Designing a nanobody against a Hymenobacter T9SS sorting domain protein

The target was the T9SS type A sorting domain-containing protein from Hymenobacter sp. J193.

Target sequence: MNNFGILDLSGIPLAVEPDSRTPSTSMQLWPNPAQRVVQVAGLPAGQPLQFYDALGRLALTLPAPRGSAQVQLPPSLKPGVYIVRCGPATRRLVVE

Starting nanobody, numbered sequentially: QVQLVESGGGLVQAGGTLKLSCAASGSISSLFQMAWYRQAPGKQRELVASILFDGFTNYADSVKGRFTISKDNAENTLYLRMNSLKPEDTAVYYCKALRFGKSDVAAYWGQGTQVTVSS

Backbone model:
């Protein structure tokens, strides 16, 4: 939430305000599907980014990125569906 | 710990329908994936279908269009509806669940339920 700044790119700022809050399990990954590069935002501080494959095997661990980051996916990460975990945050990523 | 109990297997004629159930209990709040696997005699256990925490489903090519995986979150029960069954679908069907641990993933399996499709 902190580093997204926004609602969505369709341009609908409503009266829904960011609280003085601090997010969060609001991790975002884009593009999804991704090929070689994925942007990540809303990451819990100090937590590694982990990619699990469809069989539950840990396929990739990256060091704790700070806030927003651009992640290069190594060629060894095969196309498929992954579960990306950072601390309590979880998202599905399709790699093409 | 997670316990998984399958039911709904049996003998069915080719072209028939069965619905398998897998009731999950225990420490289930951190499950992020559930799946059906099957193992025919003399073959390796293979993935049939899976469903993720966000509802995304995946199917083996051999069952696409015939089988449907779903999950009832209120009942903590995974289902597999199997239509247009073929003799090659004969196997023991297993429920699997994946749960996040602190730094790893734990896998849990049910005992299996036999599905037999006669010609």
């Amino acid at each position: 939430m902190n580093n997204f700044g926004i609602l969505d790119l369709s341009g609908i700022p409503l009266a829904v305000e960011p609280d003085s809050r601090t997010p969060s399990t609001s991790m975002q990954l884009w593009p999804n599907p991704a090929q070689r590069v994925v942007q990540v935002a809303g990451l819990p501080a100090g937590q590694p980014l982990q990619f699990y494959d469809a069989l539950g095997r840990l396929a990739l661990t990256l060091p704790a990125p700070r806030g927003s980051a651009q992640v290069q996916l190594p060629p060894s990460l095969k196309p498929g569906v992954y579960i990306v975990r950072c601390g309590p945050a979880t998202r599905r990523l399709v790699v093409e | 710990q997670v316990q998984l109990v399958e039911s709904g297997g049996g003998l069915v004629q080719a072209g028939g329908t069965l619905k398998l159930s897998c009731a999950a209990s225990g420490s289930i709040s951190s499950l992020f994936q559930m799946a059906w696997y099957r193992q025919a005699p003399g073959k390796q256990r293979e993935l049939v279908a899976s469903i993720l925490f966000d509802g995304f489903t995946n199917y083996a090519d051999s069952v696409k269009g015939r089988f449907t995986i779903s999950k009832d979150n209120a009942e903590n029960t995974l289902y597999l509806r199997m239509n247009s069954l073929k003799p090659e679908d004969t196997a023991v069907y297993y429920c699997k669940a994946l749960r996040f641990g602190k730094s790893d993933v734990a896998a849990y399996w049910g005992q299996g339920t036999q599905v037999t499709v006669s010609s």

All structures and all verdicts on binding here came from computation, not from experiment.

Round 1. Phe32Trp + Phe56Leu scored far below the starting design. The binder's Phe32 in CDR1 had rested against target Ile83, and its Phe56 in CDR2 against target Val81 and Arg92. The variant could not be placed reliably on the target, so its new contacts were unknown, and neither the larger ring nor the lost ring could be blamed alone.

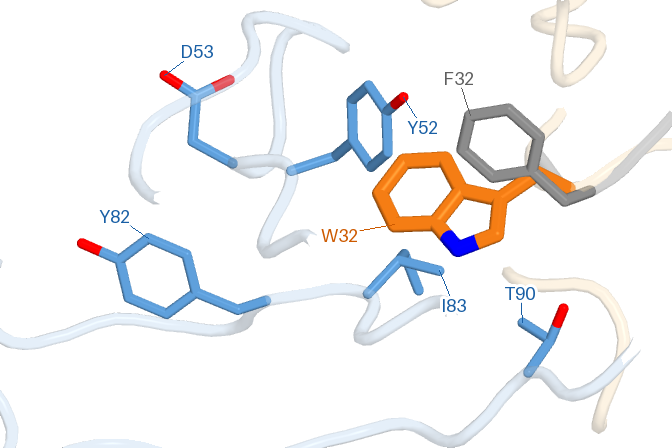
Phe32Trp overlaid on the earlier pose near target Tyr52, Ile83 and Thr90, with the old side chain gray, the new one orange and target residues blue. These views use one predicted model apiece and draw its polar contacts as dashes; the text counts only contacts that most of the models share.

Round 2. Phe32Met + Gln33Leu + Leu52Asp + Val105Tyr was predicted to be severely damaging, and no dependable complex emerged. Originally, binder Phe32 and Leu52 had both covered target Ile83, Gln33 had hydrogen-bonded to the backbone of target Ala54, and Val105 had met target Tyr52. Putting charged Asp52 against a hydrophobic side chain was one plausible cause.

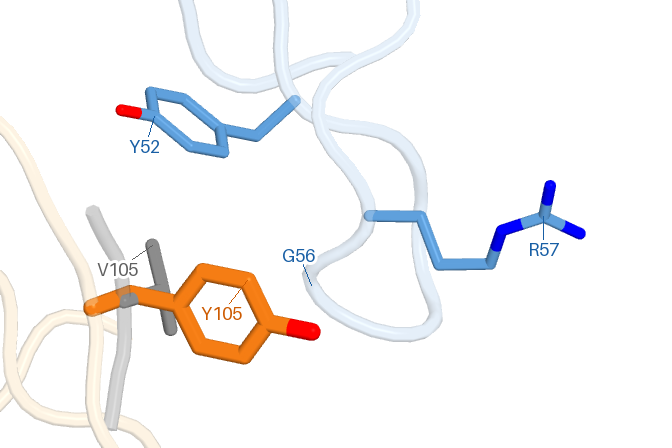
Val105Tyr overlaid on the earlier pose near target Tyr52, Gly56 and Arg57.

Round 3. Gln33Leu + Phe56Trp + Leu98Asn + Lys102Pro scored above the start and became the best design so far. Binder position 33 traded its hydrogen bond for a hydrophobic contact with target Leu55, which framework Leu47 also reached as the pose shifted. Binder Trp56 still lay against target Val81 and Arg92, while CDR3 positions 98 and 102 stayed marginal. Better burial of Leu55 may have outweighed binder Phe100 losing contact with target Thr90.

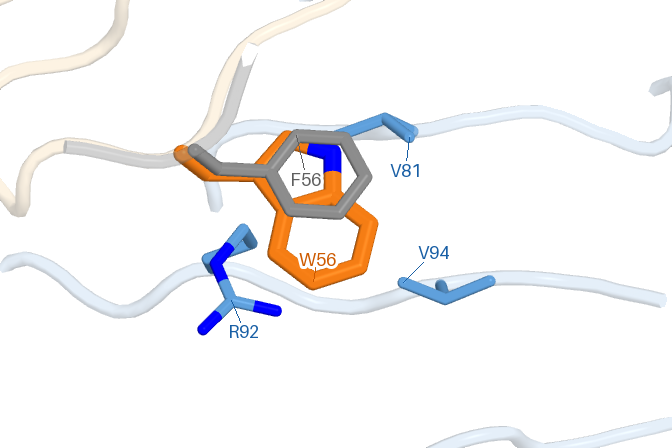
Phe56Trp beside target Val81, Arg92 and Val94.

Round 4. Leu33Phe + Phe100Tyr fell far below the best design so far, leaving the binding mode uncertain. Binder Leu33 had touched target Leu55, and Phe100 in CDR3 had lain against target Tyr52 and Arg85. A rigid ring at 33 or an added hydroxyl at 100 might have fitted poorly, but the pair could not be separated.

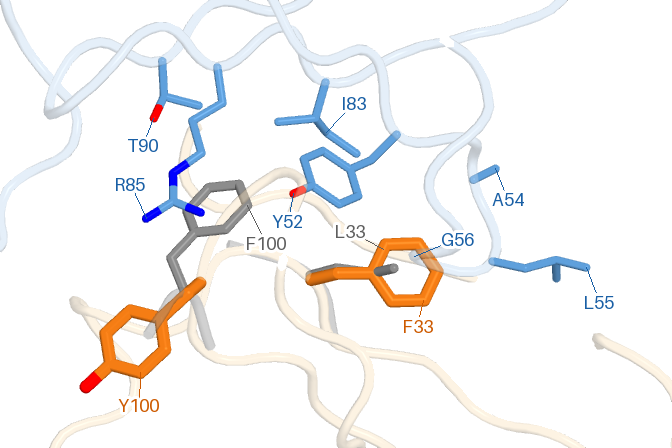
Phe100Tyr and Leu33Phe overlaid on the earlier pose near target Tyr52, Leu55, Ile83 and Arg85.

Round 5. Gly101Thr alone was predicted to be advantageous and was carried forward. The backbone at this CDR3 position still hydrogen-bonded to target Arg85, and the backbone of binder Asp104 now did so too. Threonine allows fewer backbone conformations than glycine, so it may have steadied the loop around the arginine.

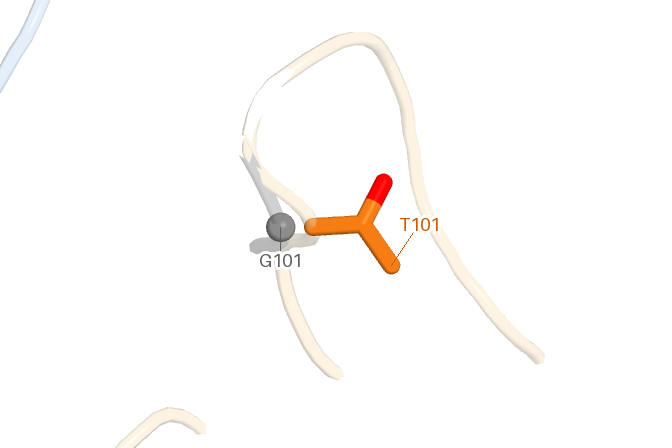
Gly101Thr, with no target residue close enough to be drawn.

Round 6. Asn58Leu + Asp104Gly scored above the best design so far and replaced it. In CDR2, Asn58 had only grazed target Ala54, whereas Leu58 made a proper nonpolar contact with it, possibly explaining the gain. Binder Gly104 kept the hydrogen bond to target Arg85, which came from the backbone and needed no acidic side chain.

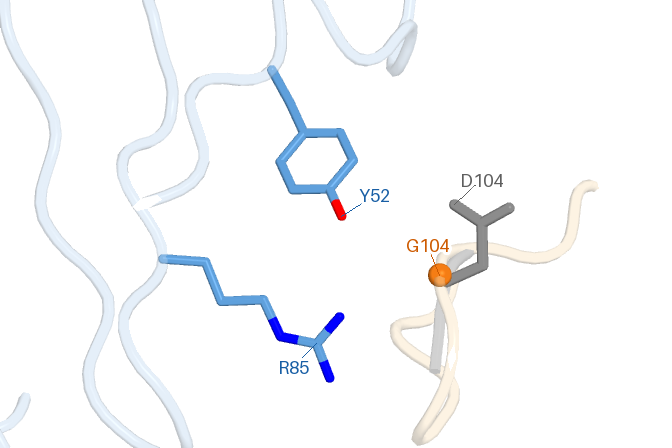
Asp104Gly beside target Tyr52 and Arg85.

Round 7. Ser30Asp + Lys96Thr was predicted to be tolerated, scoring about level, and was not kept. Binder position 30 had no lasting target contact in either form. Thr96 gave up the hydrogen bond from Lys96 to the backbone of target Leu55, suggesting that this bond contributed little.

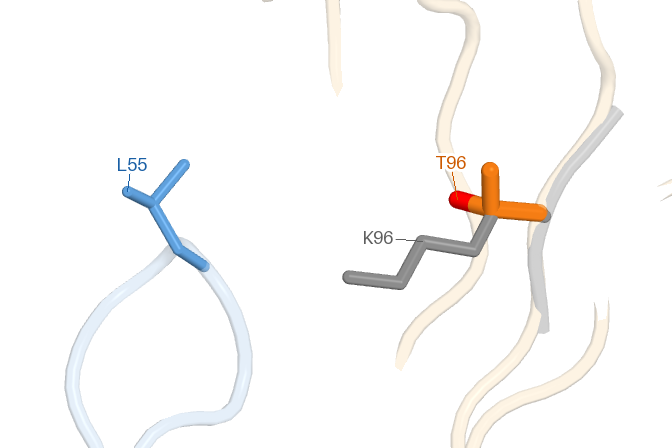
Lys96Thr beside target Leu55.

Round 8. Asp54Ser by itself scored far below the best design so far. Binder Asp54 in CDR2 had formed a salt bridge with target Arg92, which short, neutral serine hardly reached. Binder Phe32, Leu52 and Phe53 also lost contacts with target Ile83, Arg92 and Arg91, respectively, and new contacts from Leu33 and Phe100 did not compensate. The charge pair apparently anchored the surrounding packing.

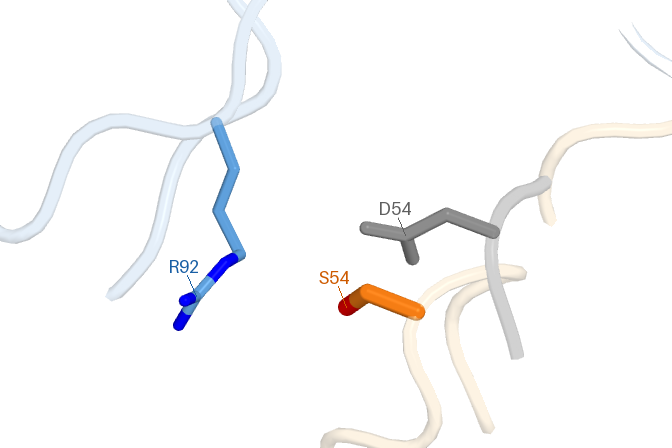
Asp54Ser beside target Arg92.

Round 9. Leu31Phe + Trp56Tyr was predicted to be advantageous and became the best design so far. Binder position 31 made no persistent contact before or after, and Tyr56 met target Val81 and Arg92 just as tryptophan had. An aromatic face suits both a valine and the flat end of an arginine, but the unchanged contacts did not explain the gain.

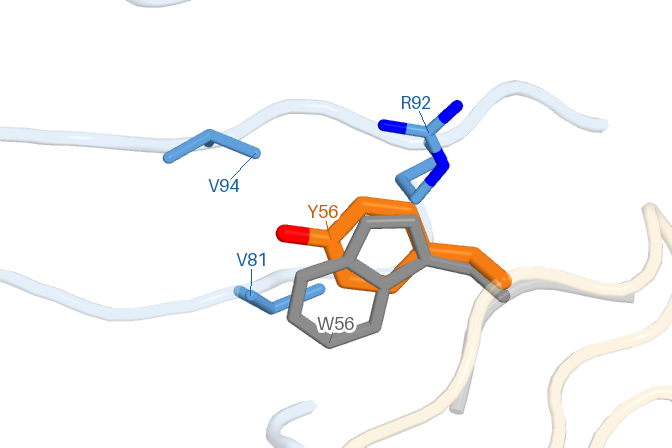
Trp56Tyr beside target Val81, Arg92 and Val94.

Round 10. For Asp54Asn + Phe100Tyr, the prediction was heavy damage, with no trustworthy placement on the target. Asparagine kept the shape of binder Asp54 but lacked the charge that had paired with target Arg92, a likely cost given round 8. Tyr100, replacing the ring against target Tyr52 and Arg85, had now appeared in two large drops, though never alone.

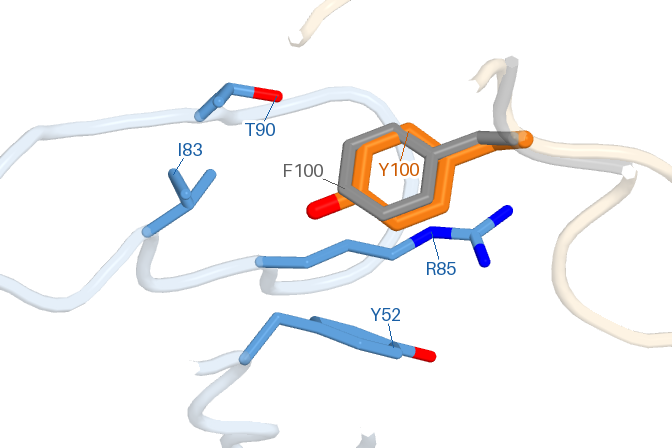
Phe100Tyr overlaid on the earlier pose near target Tyr52, Ile83, Arg85 and Thr90.

Round 11. Phe32Asp + Leu33Phe + Asn98Arg + Gly104Asp scored far below the best design so far, and its complex remained unresolved. Binder Phe32 and Leu33 had covered target Gly56, Ile83 and Leu55, a patch probably ill suited to a carboxylate. Binder Asn98 had been peripheral, and Asp104 had been present in earlier well-placed designs, making it a less likely culprit.

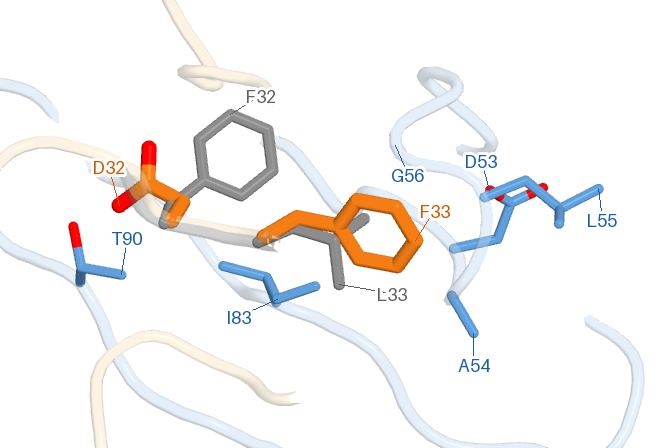
Phe32Asp and Leu33Phe overlaid on the earlier pose near target Ala54, Leu55, Gly56 and Ile83.

Round 12. Ser50Asn + Leu58Lys was predicted to be damaging. Binder Ser50 had only brushed target Ala54, and Asn50 gained a hydrogen bond to its backbone. However, binder Leu58, by now resting on target Val81, became a lysine with no stable contact. The new polar bond seemingly did not repay the lost hydrophobic cover.

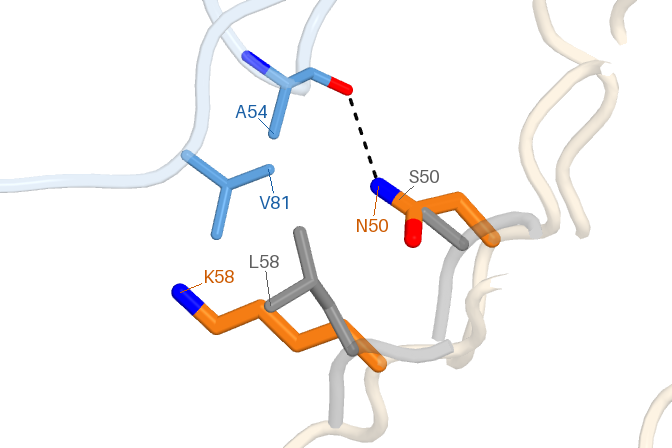
Ser50Asn and Leu58Lys beside target Ala54 and Val81.

Round 13. Leu33Ile + Phe53Asp also scored below the best design so far. Binder Ile33 met target Ala54 and Ile83 instead of Leu55. The CDR2 ring of Phe53 had spanned target Ile83, Thr90 and Arg91, while Asp53 only skimmed Thr90 and formed no salt bridge. Extra contacts from binder Phe32 and Phe100 evidently did not offset these losses.

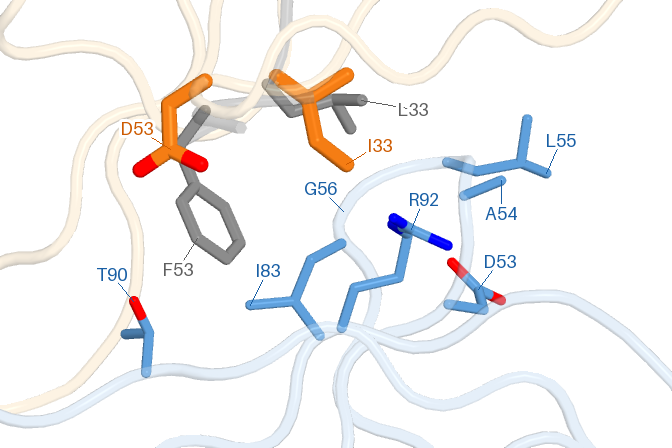
Leu33Ile and Phe53Asp near target Ala54, Leu55, Ile83 and Thr90.

Round 14. Leu33Trp + Asp54Tyr + Tyr56Glu + Leu58Ile was predicted to be very damaging. In a shifted pose, binder Trp33 hydrogen-bonded to the backbone of target Ala54 and Leu55, Tyr54 lay against target Ile83, Arg91 and Arg92, and Ile58 moved from target Val81 to Ala54 and Leu55. Binder Glu56 took over the salt bridge to Arg92, but framework Tyr37 and Leu47 both lost Leu55. New contacts, even a relocated charge pair, seemed a poor substitute for the earlier arrangement.

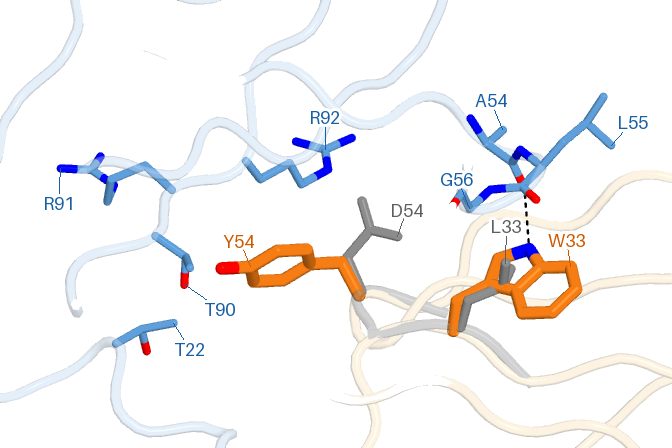
Leu33Trp and Asp54Tyr near target Ala54, Leu55, Arg91 and Arg92, with the old binder overlaid on the new pose.

Round 15. Gly55Asp + Leu58Met scored about level with the best design so far and was not adopted. Binder position 55 stayed clear of the target. Met58 kept target Val81 and added Ala54, while binder Tyr37 lost target Leu55. A flexible nonpolar side chain thus appeared an adequate stand-in for leucine.

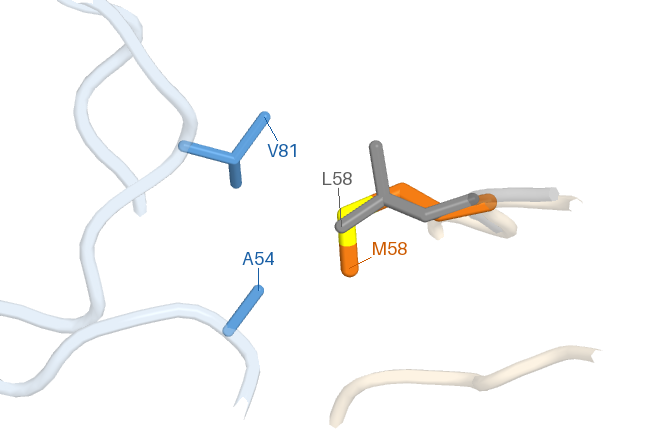
Leu58Met beside target Ala54 and Val81.

Round 16. Phe100Trp + Pro102Arg was predicted to be tolerated, without improving on the best design so far. Binder Trp100 kept target Tyr52 and Arg85, added Ile83 and hydrogen-bonded to Thr90, while Arg102 remained marginal. Elsewhere, binder Leu33 gained target Ile83 and Phe32 lost target Gly56. Since tryptophan fitted, bulk alone was unlikely to explain the drops seen with Tyr100.

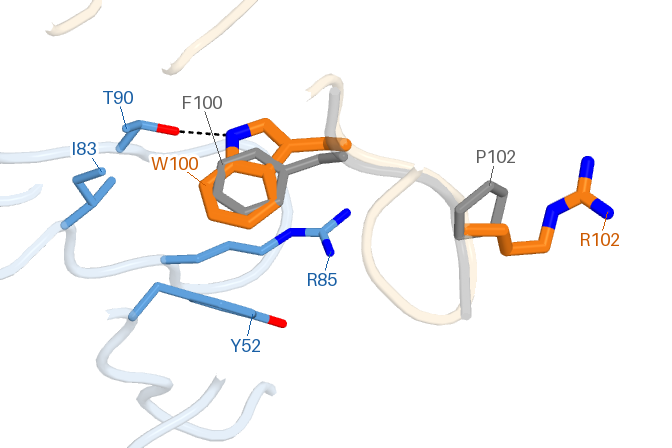
Phe100Trp and Pro102Arg near target Tyr52, Ile83, Arg85 and Thr90.

The best design overall came from round 9. It carried Leu31Phe + Gln33Leu + Phe56Tyr + Asn58Leu + Leu98Asn + Gly101Thr + Lys102Pro + Asp104Gly and scored far above the start, with a confidently predicted interface.

Final sequence: QVQLVESGGGLVQAGGTLKLSCAASGSISSFFLMAWYRQAPGKQRELVASILFDGYTLYADSVKGRFTISKDNAENTLYLRMNSLKPEDTAVYYCKANRFTPSGVAAYWGQGTQVTVSS

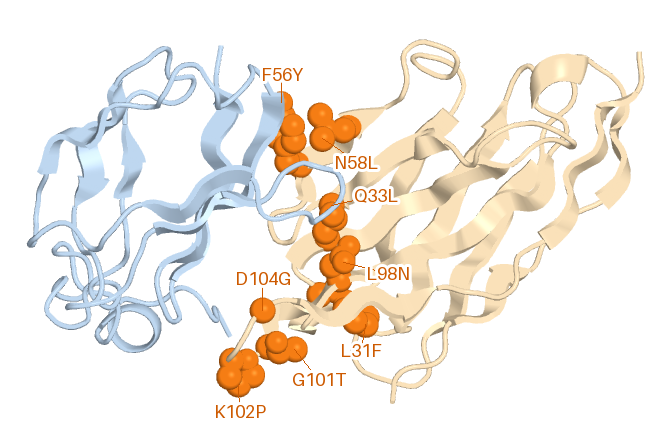
The final complex, with the target pale blue, the binder pale orange and side chains that differ from the start as orange spheres.

The predictions favored hydrophobic cover flanked by polar contacts to two target arginines. Target Arg92 called for aspartate at binder position 54, the one side-chain requirement isolated by a single replacement, with an aromatic residue at 56 alongside. Target Ile83 was covered by binder Phe32, Leu52 and Phe53, target Leu55 by Leu33, Tyr37 and Leu47, and target Val81 by Tyr56 and a leucine or methionine at 58. In CDR3, Phe or Trp at 100 and Val105 suited target Tyr52, while Arg85 took backbone hydrogen bonds from 101 and 104, with threonine preferred to glycine at 101.

The predictions argued against neutralizing binder Asp54. On weaker evidence from combined replacements, they also disfavored charges at binder positions 32, 52, 53 and 58, aromatic rings at 33, and tyrosine at 100.